# Nanobody interface design against a PqqD family chaperone

The target is a PqqD family chaperone from lasso peptide biosynthesis, or possibly one domain of it. Its site comprises a strand, a helical face and adjoining loops.

Target sequence: MLKPSPHVVLTKSQDAAVLLDKRSGSYYRLNPLAVAVYEGLAAGTSQEAVVEELQARFPDARERIEGDVARLIASLRSARLLADA

Starting nanobody: QVQLVESGGGLVQTGDSLRLSCAASGRTSSIYVMGWFRQAPGKERELVAAIDRDGRFTYYADFAKGRFTISRDNAKNMLYLRMSSLKPEDTAVYYCAASRSLLISSRPEDYNYWGQGTQVTVSS

In silico complex, binder last:
């Protein structure tokens, strides 16, 4: 089960969502899909359930969502912004 | 496997504009995020601006907001930085960078490919 790393904080503003790594001071800008995925995982939702919820909300993008979410999660893991529980 | 080459740097005066270009070649299909970093003498390399593959999402450092514009032409494999209202504190070597990650990151270590840099000097 994937969850946010404990030293990472999400800050949302009018025109941006940013993950801050509090230990290094590094930051990462998230697009709206990335925010939805990150927040779902932070709430304890599985990757599969996040994909299903997004597919239900955005049926026109259904075919693309699973791949986009998988790639996003890979990027977050590579940056050590997510960890296995 | 990806080569990045910057151009367009030079000596300008306070208030001038300058456009930097970066040509990408090689296996460019693997590139998602591109961006510009800068490094002034004695300082760490810092993110100036970045843009995703589709050009839909950009990031600008606070010092760049309102003065700099990043853009990308995927058909030509070009990245641009238009800088206006230049100040002496913008003096630095500017580096083009590219990443295989979907995340726009402030960390230089998260970028897989780098140009050799182009000097921008802004005199008072």
């Amino acid at each position: 089960m994937l969850k946010p790393s404990p030293h990472v904080v999400l800050t949302k503003s009018q025109d941006a969502a940013v993950l801050l790594d509090k230990r290094s001071g590094s930051y990462y800008r998230l697009n709206p899909l990335a925010v939805a995925v990150y927040e779902g995982l932070a709430a304890g939702t599985s990757q599969e359930a996040v994909v299903e919820e997004l597919q239900a909300r955005f049926p026109d993008a259904r075919e693309r969502i699973e791949g986009d979410v998988a790639r996003l999660i890979a990027s977050l893991r590579s940056a050590r912004l997510l960890a296995d529980a | 496997q990806v080569q990045l080459v910057e151009s367009g740097g030079g000596l300008v005066q306070t208030g001038d504009s300058l456009r930097l270009s970066c040509a990408a070649s090689g296996r460019t299909s693997s590139i998602y995020v591109m961006g510009w970093f800068r490094q002034a003498p004695g300082k760490e390399r810092e993110l100036v601006a970045a843009i995703d593959r589709d050009g839909r999402f950009t990031y600008y450092a606070d010092f760049a907001k309102g003065r700099f514009t990043i853009s990308r032409d995927n058909a030509k494999n070009m990245l641009y930085l238009r800088m206006s209202s230049l100040k002496p504190e913008d003096t630095a070597v500017y580096y083009c960078a590219a990443s295989r990650s979907l995340l726009i990151s402030s960390r230089p270590e998260d970028y897989n490919y780098w140009g050799q840099g182009t000097q921008v000097t802004v005199s008072s």

Numbering is sequential along each chain, not by an antibody scheme. Every effect on binding described here, like every structure, comes from computation rather than experiment.

Initially, the binder's CDR3 loop pairs with the target strand, joining Ile104 and Ser106 through backbone hydrogen bonds to target Arg29 and Tyr27. Binder Leu102 and Leu103 meet the helix, while CDR2 contributes Phe57 and Tyr59. Each round edits the best binder so far, called the parent sequence, and only advantageous edits are carried forward.

## Round 1

Changing Ser101 to Thr and Ser105 to Asp is predicted to be damaging. In the parent sequence, Ser101 grazes target Ser75 and Ser105 rests against target Tyr28. The variant cannot be placed reliably; a carboxylate beside that aromatic ring may be costly.

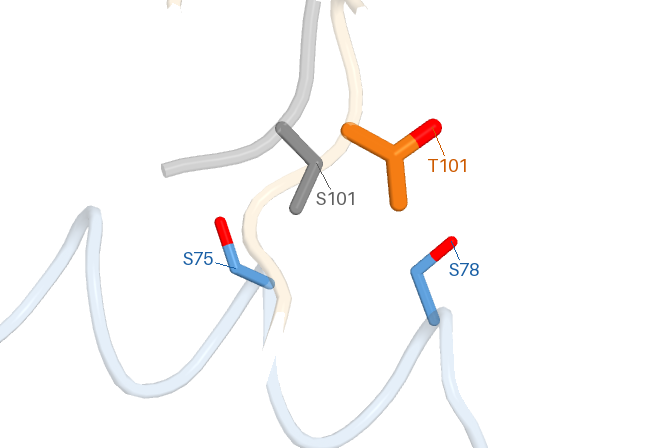
Ser101 to Thr, overlaid on the parent's pose, with the old side chain gray, the new orange, and target Ser75 and Ser78 blue. In every panel, a dashed line is a polar contact in that particular model; the text follows the consensus of the predictions, so the two can differ.

## Round 2

Tyr32 to Lys with Ser106 to Arg is predicted to be severely damaging. Binder Tyr32 originally lies against target Arg71, and Ser106 bonds to target Tyr27. No dependable pose emerges, possibly because the site's arginines repel the added positive charges.

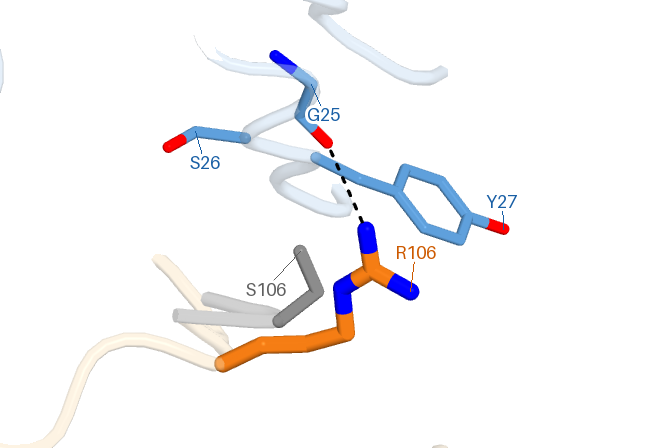
Ser106 to Arg beside target Gly25, Ser26 and Tyr27.

## Round 3

Together, Phe57 to Glu, Ser101 to Arg, Arg107 to Leu and Asp110 to Asn are predicted to be strongly damaging. The replaced residues include Phe57, which covers target Asn31 and Pro32, and Asp110, which hydrogen-bonds to target Tyr28. The new arrangement is uncertain, and no single edit can be blamed.

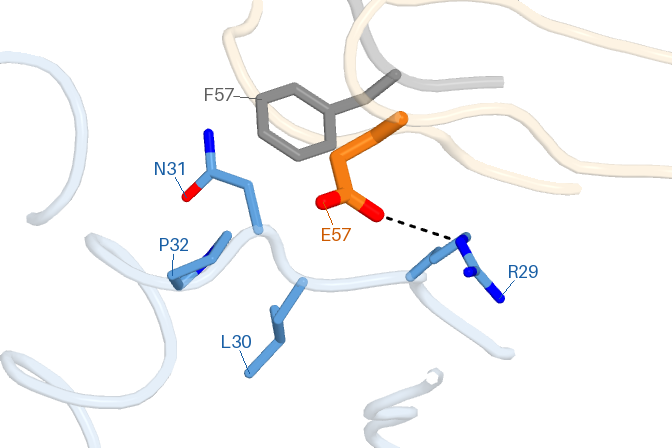
Phe57 to Glu near target Arg29, Asn31 and Pro32.

## Round 4

Ser105 to Ala and Ser106 to Met are predicted to be jointly advantageous and enter the parent sequence. Ala105 still meets target Tyr28. Met106 loses serine's extra hydrogen bond but keeps the backbone pairing, and lies across target Tyr27 and Arg29.

Binder Arg107 gains contacts with target Ser24, Gly25 and Tyr27, while Tyr59 leaves target Tyr27 and Asp110 loses its bond to target Tyr28. Broader packing along the strand plausibly outweighs these losses.

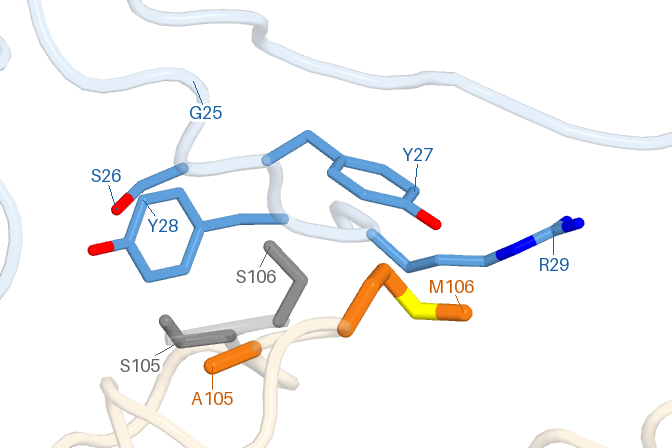
Ser105 to Ala and Ser106 to Met along target Gly25 through Arg29.

## Round 5

Asp110 to Val is predicted to be highly damaging. The parent's aspartate now hydrogen-bonds to target Ser26, which a valine side chain cannot do. The variant lacks a credible pose, suggesting that this position needs a polar group.

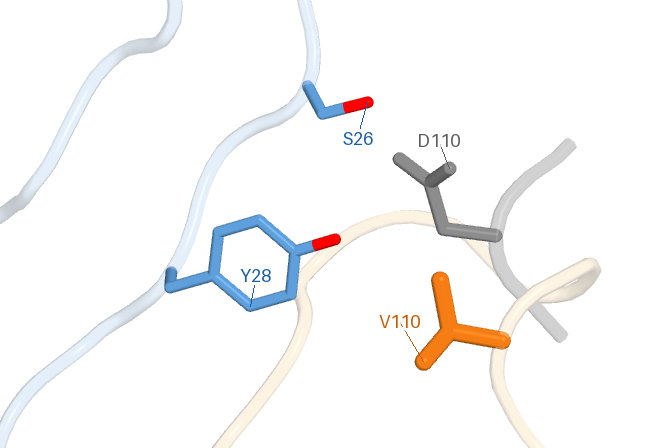
Asp110 to Val beside target Ser26 and Tyr28.

## Round 6

The single edit Leu102 to Glu is predicted to be advantageous and is retained. Leucine touches target Arg71 and Leu72; glutamate gives up the latter but forms a salt bridge with the arginine, preserving the backbone bond to target Ser75. Charge pairing appears to suit this helix better than hydrophobic contact alone.

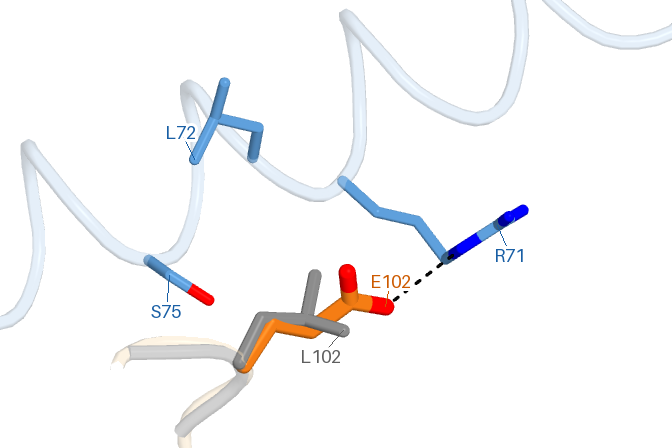
Leu102 to Glu with target Arg71, Leu72 and Ser75.

## Round 7

Converting Asp110 to Asn is predicted to be damaging. The bond to target Ser26 persists, while binder Arg107 shifts its hydrogen bond from the backbone of target Ser24 to that of Gly25. The lost charge may matter, but the contacts offer no clear explanation.

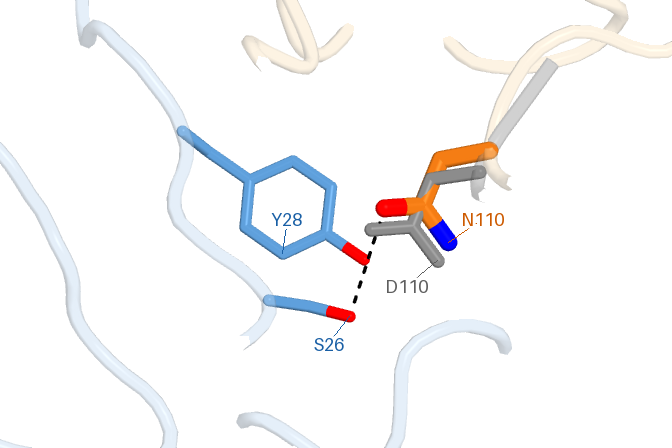
Asp110 to Asn beside target Ser26 and Tyr28.

## Round 8

Arg107 to Lys combined with Asp110 to Asn is predicted to be damaging. Asn110 still bonds to target Ser26. Arginine, however, spans target Ser24 through Tyr27, whereas lysine reaches only Gly25, a narrower footprint that may contribute.

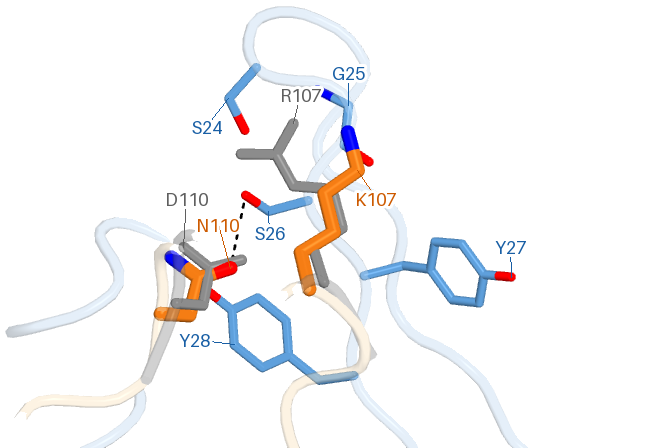
Arg107 to Lys and Asp110 to Asn along target Ser24 through Tyr28.

## Round 9

Arg56 to Leu, Phe57 to Met, Glu102 to Ile and Arg107 to Lys are collectively predicted to be severely damaging. Removing binder Arg56 could ease repulsion from target Arg64, but Ile102 cannot form the salt bridge to target Arg71. Without a trustworthy pose, these effects remain conjecture.

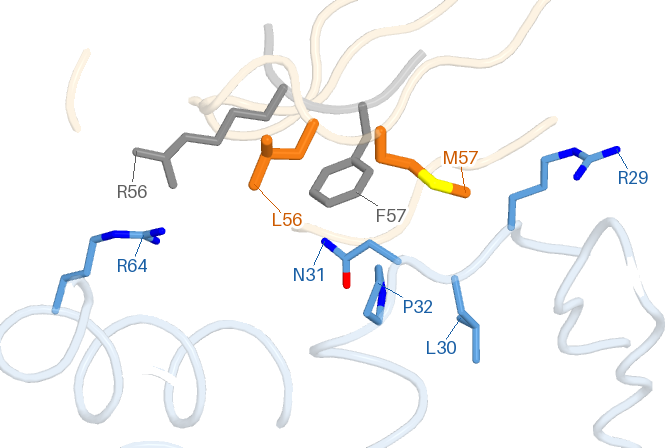
Arg56 to Leu and Phe57 to Met near target Asn31 and Arg64.

## Round 10

The set Thr58 to Ile, Tyr59 to Trp, Leu103 to Ile and Met106 to Pro is predicted to be strongly damaging. Its placement is unresolved. Proline lacks an amide hydrogen and probably disrupts pairing with target Tyr27, while isoleucine's branching may fit poorly where Leu103 nestles among target Tyr28, Ser75 and Leu76.

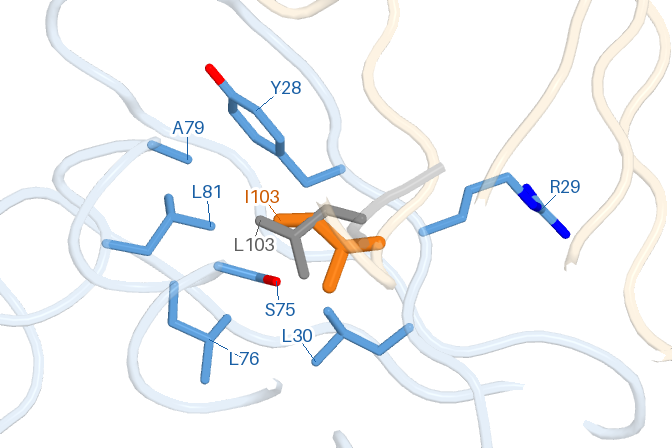
Leu103 to Ile among target Tyr28, Leu30, Ser75 and Leu76.

## Round 11

Editing Phe57 to Leu, Leu103 to Thr, Ile104 to Leu and Asp110 to Glu is predicted to be highly damaging. The original residues contact target Asn31, Leu76, Arg29 and Ser26, respectively. No reliable complex results; one candidate cause is the small, polar threonine in a largely hydrophobic setting.

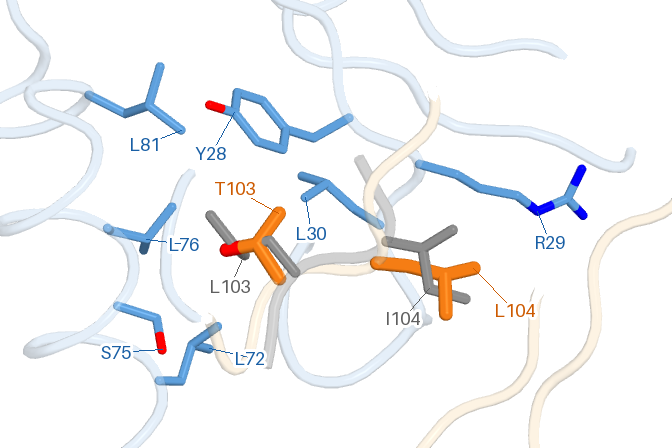
Leu103 to Thr and Ile104 to Leu, overlaid on the parent's pose, near target Tyr28, Arg29 and Leu76.

## Round 12

Met106 to Gln with Arg107 to Lys is predicted to be damaging. Glutamine preserves methionine's pairing and packing with target Tyr27. Lysine also touches that ring but loses arginine's contacts with target Ser24, Gly25 and Ser26, which may explain the decline in this background.

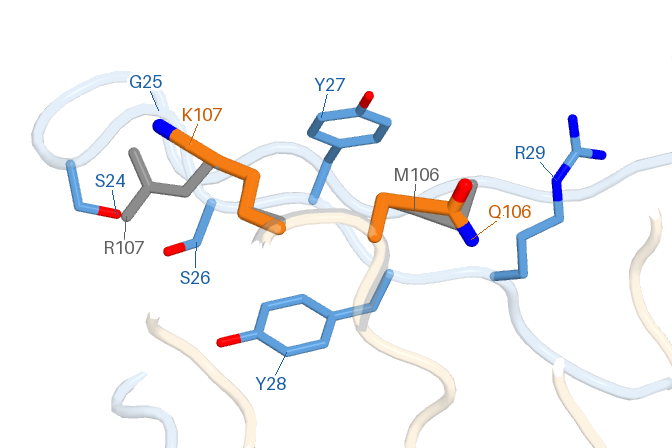
Met106 to Gln and Arg107 to Lys along target Ser24 through Arg29.

## Round 13

Phe57 to Tyr and Asp110 to Tyr are predicted to be severely damaging as a pair. The parent's residues meet target Asn31 and Ser26, respectively, but the variant's contacts cannot be established. As with valine, position 110 may poorly accommodate anything unlike a compact polar group.

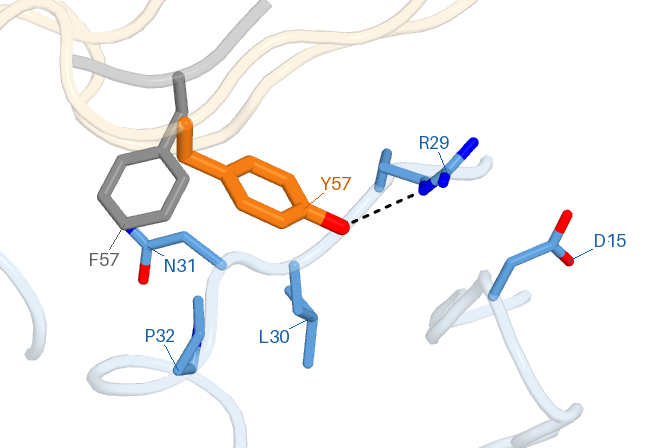
Phe57 to Tyr near target Asp15, Arg29 and Asn31.

## Round 14

In combination, Arg56 to Leu, Leu103 to Ser, Ile104 to Leu and Asp110 to Asn are predicted to be strongly damaging. The binder adopts a different pose, with Leu56 against target Leu33 and Asp68. Ser103 lacks leucine's contacts with target Tyr28 and Leu76, Leu104 abandons target Arg29 for the helix, and Asn110 disengages. The new contacts apparently cannot replace those along the strand.

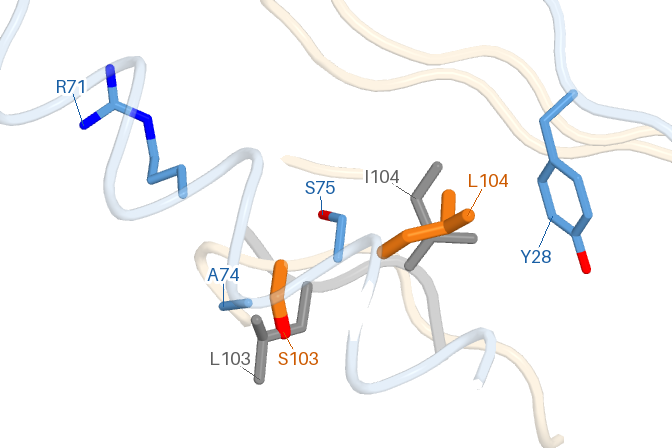
Leu103 to Ser and Ile104 to Leu, with the parent overlaid on the variant's pose, near target Tyr28, Ala74 and Ser75.

## Round 15

Ser101 to Leu with Asp110 to Asn is predicted to be advantageous, and both are kept. Leucine rests against target Ser75, which serine only brushes. Asn110 retains its bond to target Ser26 and adds contact with Tyr28, although binder Arg107 releases target Ser24 and Gly25.

Because Asn110 alone is damaging in the same parent sequence (round 7), the gain points to Leu101, probably through fuller coverage of the helix.

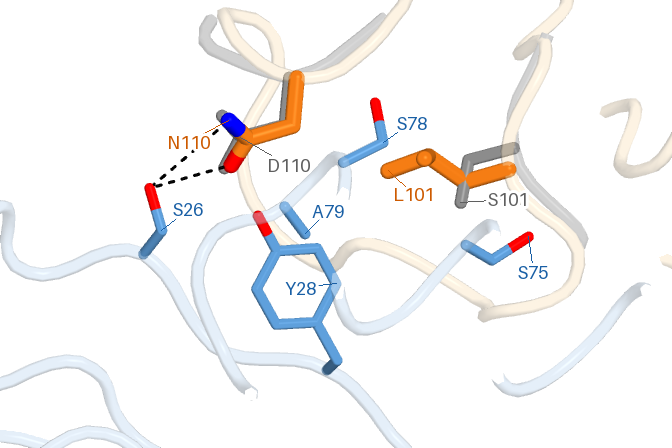
Ser101 to Leu and Asp110 to Asn with target Ser26, Tyr28 and Ser75.

## Round 16

Changing Leu101 to Thr and Met106 to Arg is predicted to be highly damaging. Although no pose is convincing, threonine would offer less surface to target Ser75, and arginine would put positive charge where methionine touches target Arg29.

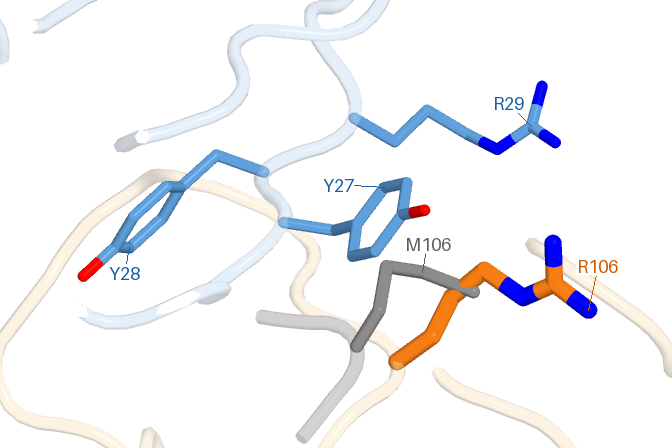
Met106 to Arg beside target Tyr27, Tyr28 and Arg29.

## Round 17

Phe57 to Glu with Tyr59 to His is predicted to be severely damaging. Phenylalanine covers target Arg29, Leu30 and Asn31; glutamate keeps the last contact and forms a salt bridge with the arginine. His59 scarcely reaches target Arg29, against which tyrosine rests. Despite contacts gained in CDR3, charge pairing seems a poor substitute for aromatic packing here.

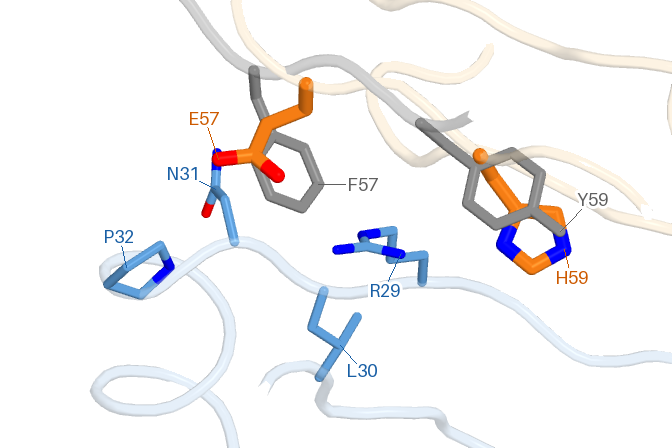
Phe57 to Glu and Tyr59 to His beside target Arg29 through Pro32.

## Round 18

Asp54 to Ser, Thr58 to Ile, Met106 to Gln and Arg107 to Lys are together predicted to be advantageous and are adopted. Positions 54 and 58 make no persistent target contact before or after. Gln106 stays paired with target Tyr27 and exchanges packing against Arg29 for a hydrogen bond, while residue 107 moves from target Tyr27 to Gly25.

Elsewhere, binder Tyr59 bonds to target Arg29, Leu103 reaches target Leu30, and Arg53 no longer lies near the like charge of target Arg71. The edits at 106 and 107 are damaging in round 12, so the benefit may depend on the CDR2 edits or the changed parent sequence.

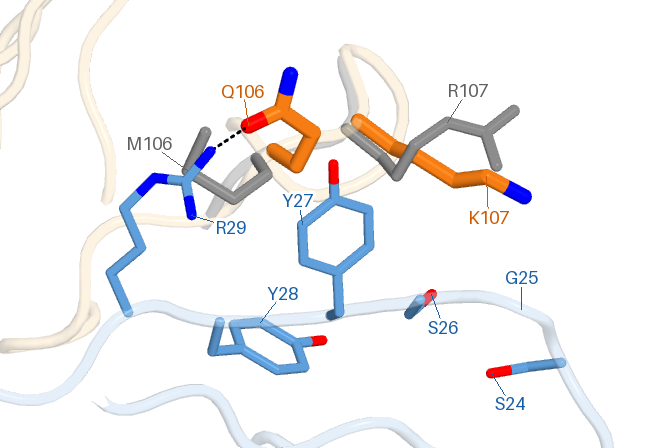
Met106 to Gln and Arg107 to Lys with target Gly25, Tyr27 and Arg29.

## The resulting design and the target's preferences

Round 18 yields the best design, predicted to bind far better than the starting nanobody. It combines the edits of rounds 4, 6, 15 and 18.

Final sequence: QVQLVESGGGLVQTGDSLRLSCAASGRTSSIYVMGWFRQAPGKERELVAAIDRSGRFIYYADFAKGRFTISRDNAKNMLYLRMSSLKPEDTAVYYCAASRLELIAQKPENYNYWGQGTQVTVSS

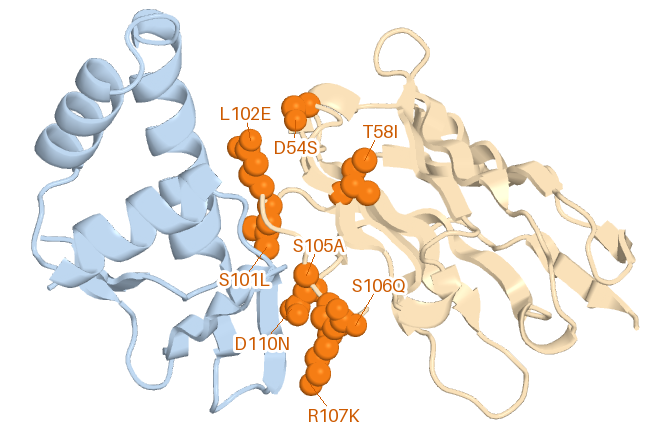
The final complex, with the target pale blue, the binder pale orange and side chains differing from the start as orange spheres.

The predictions favor a CDR3 whose backbone pairs with target Arg29 and Tyr27 through positions 104 and 106, with Leu103 bridging strand and helix. Along the helix, they favor leucine at 101 against target Ser75 and glutamate at 102 opposite target Arg71. Along the strand, the preferred designs carry a small residue at 105, a flexible neutral one at 106, a basic one at 107 and a compact hydrogen-bonding one at 110, supported by aromatic rings at 57 and 59.

They disfavor valine at 110 and, on the weaker evidence of combined edits, polar replacements at 103, arginine or proline at 106, larger residues at 110, and trading CDR2's aromatic packing for charge.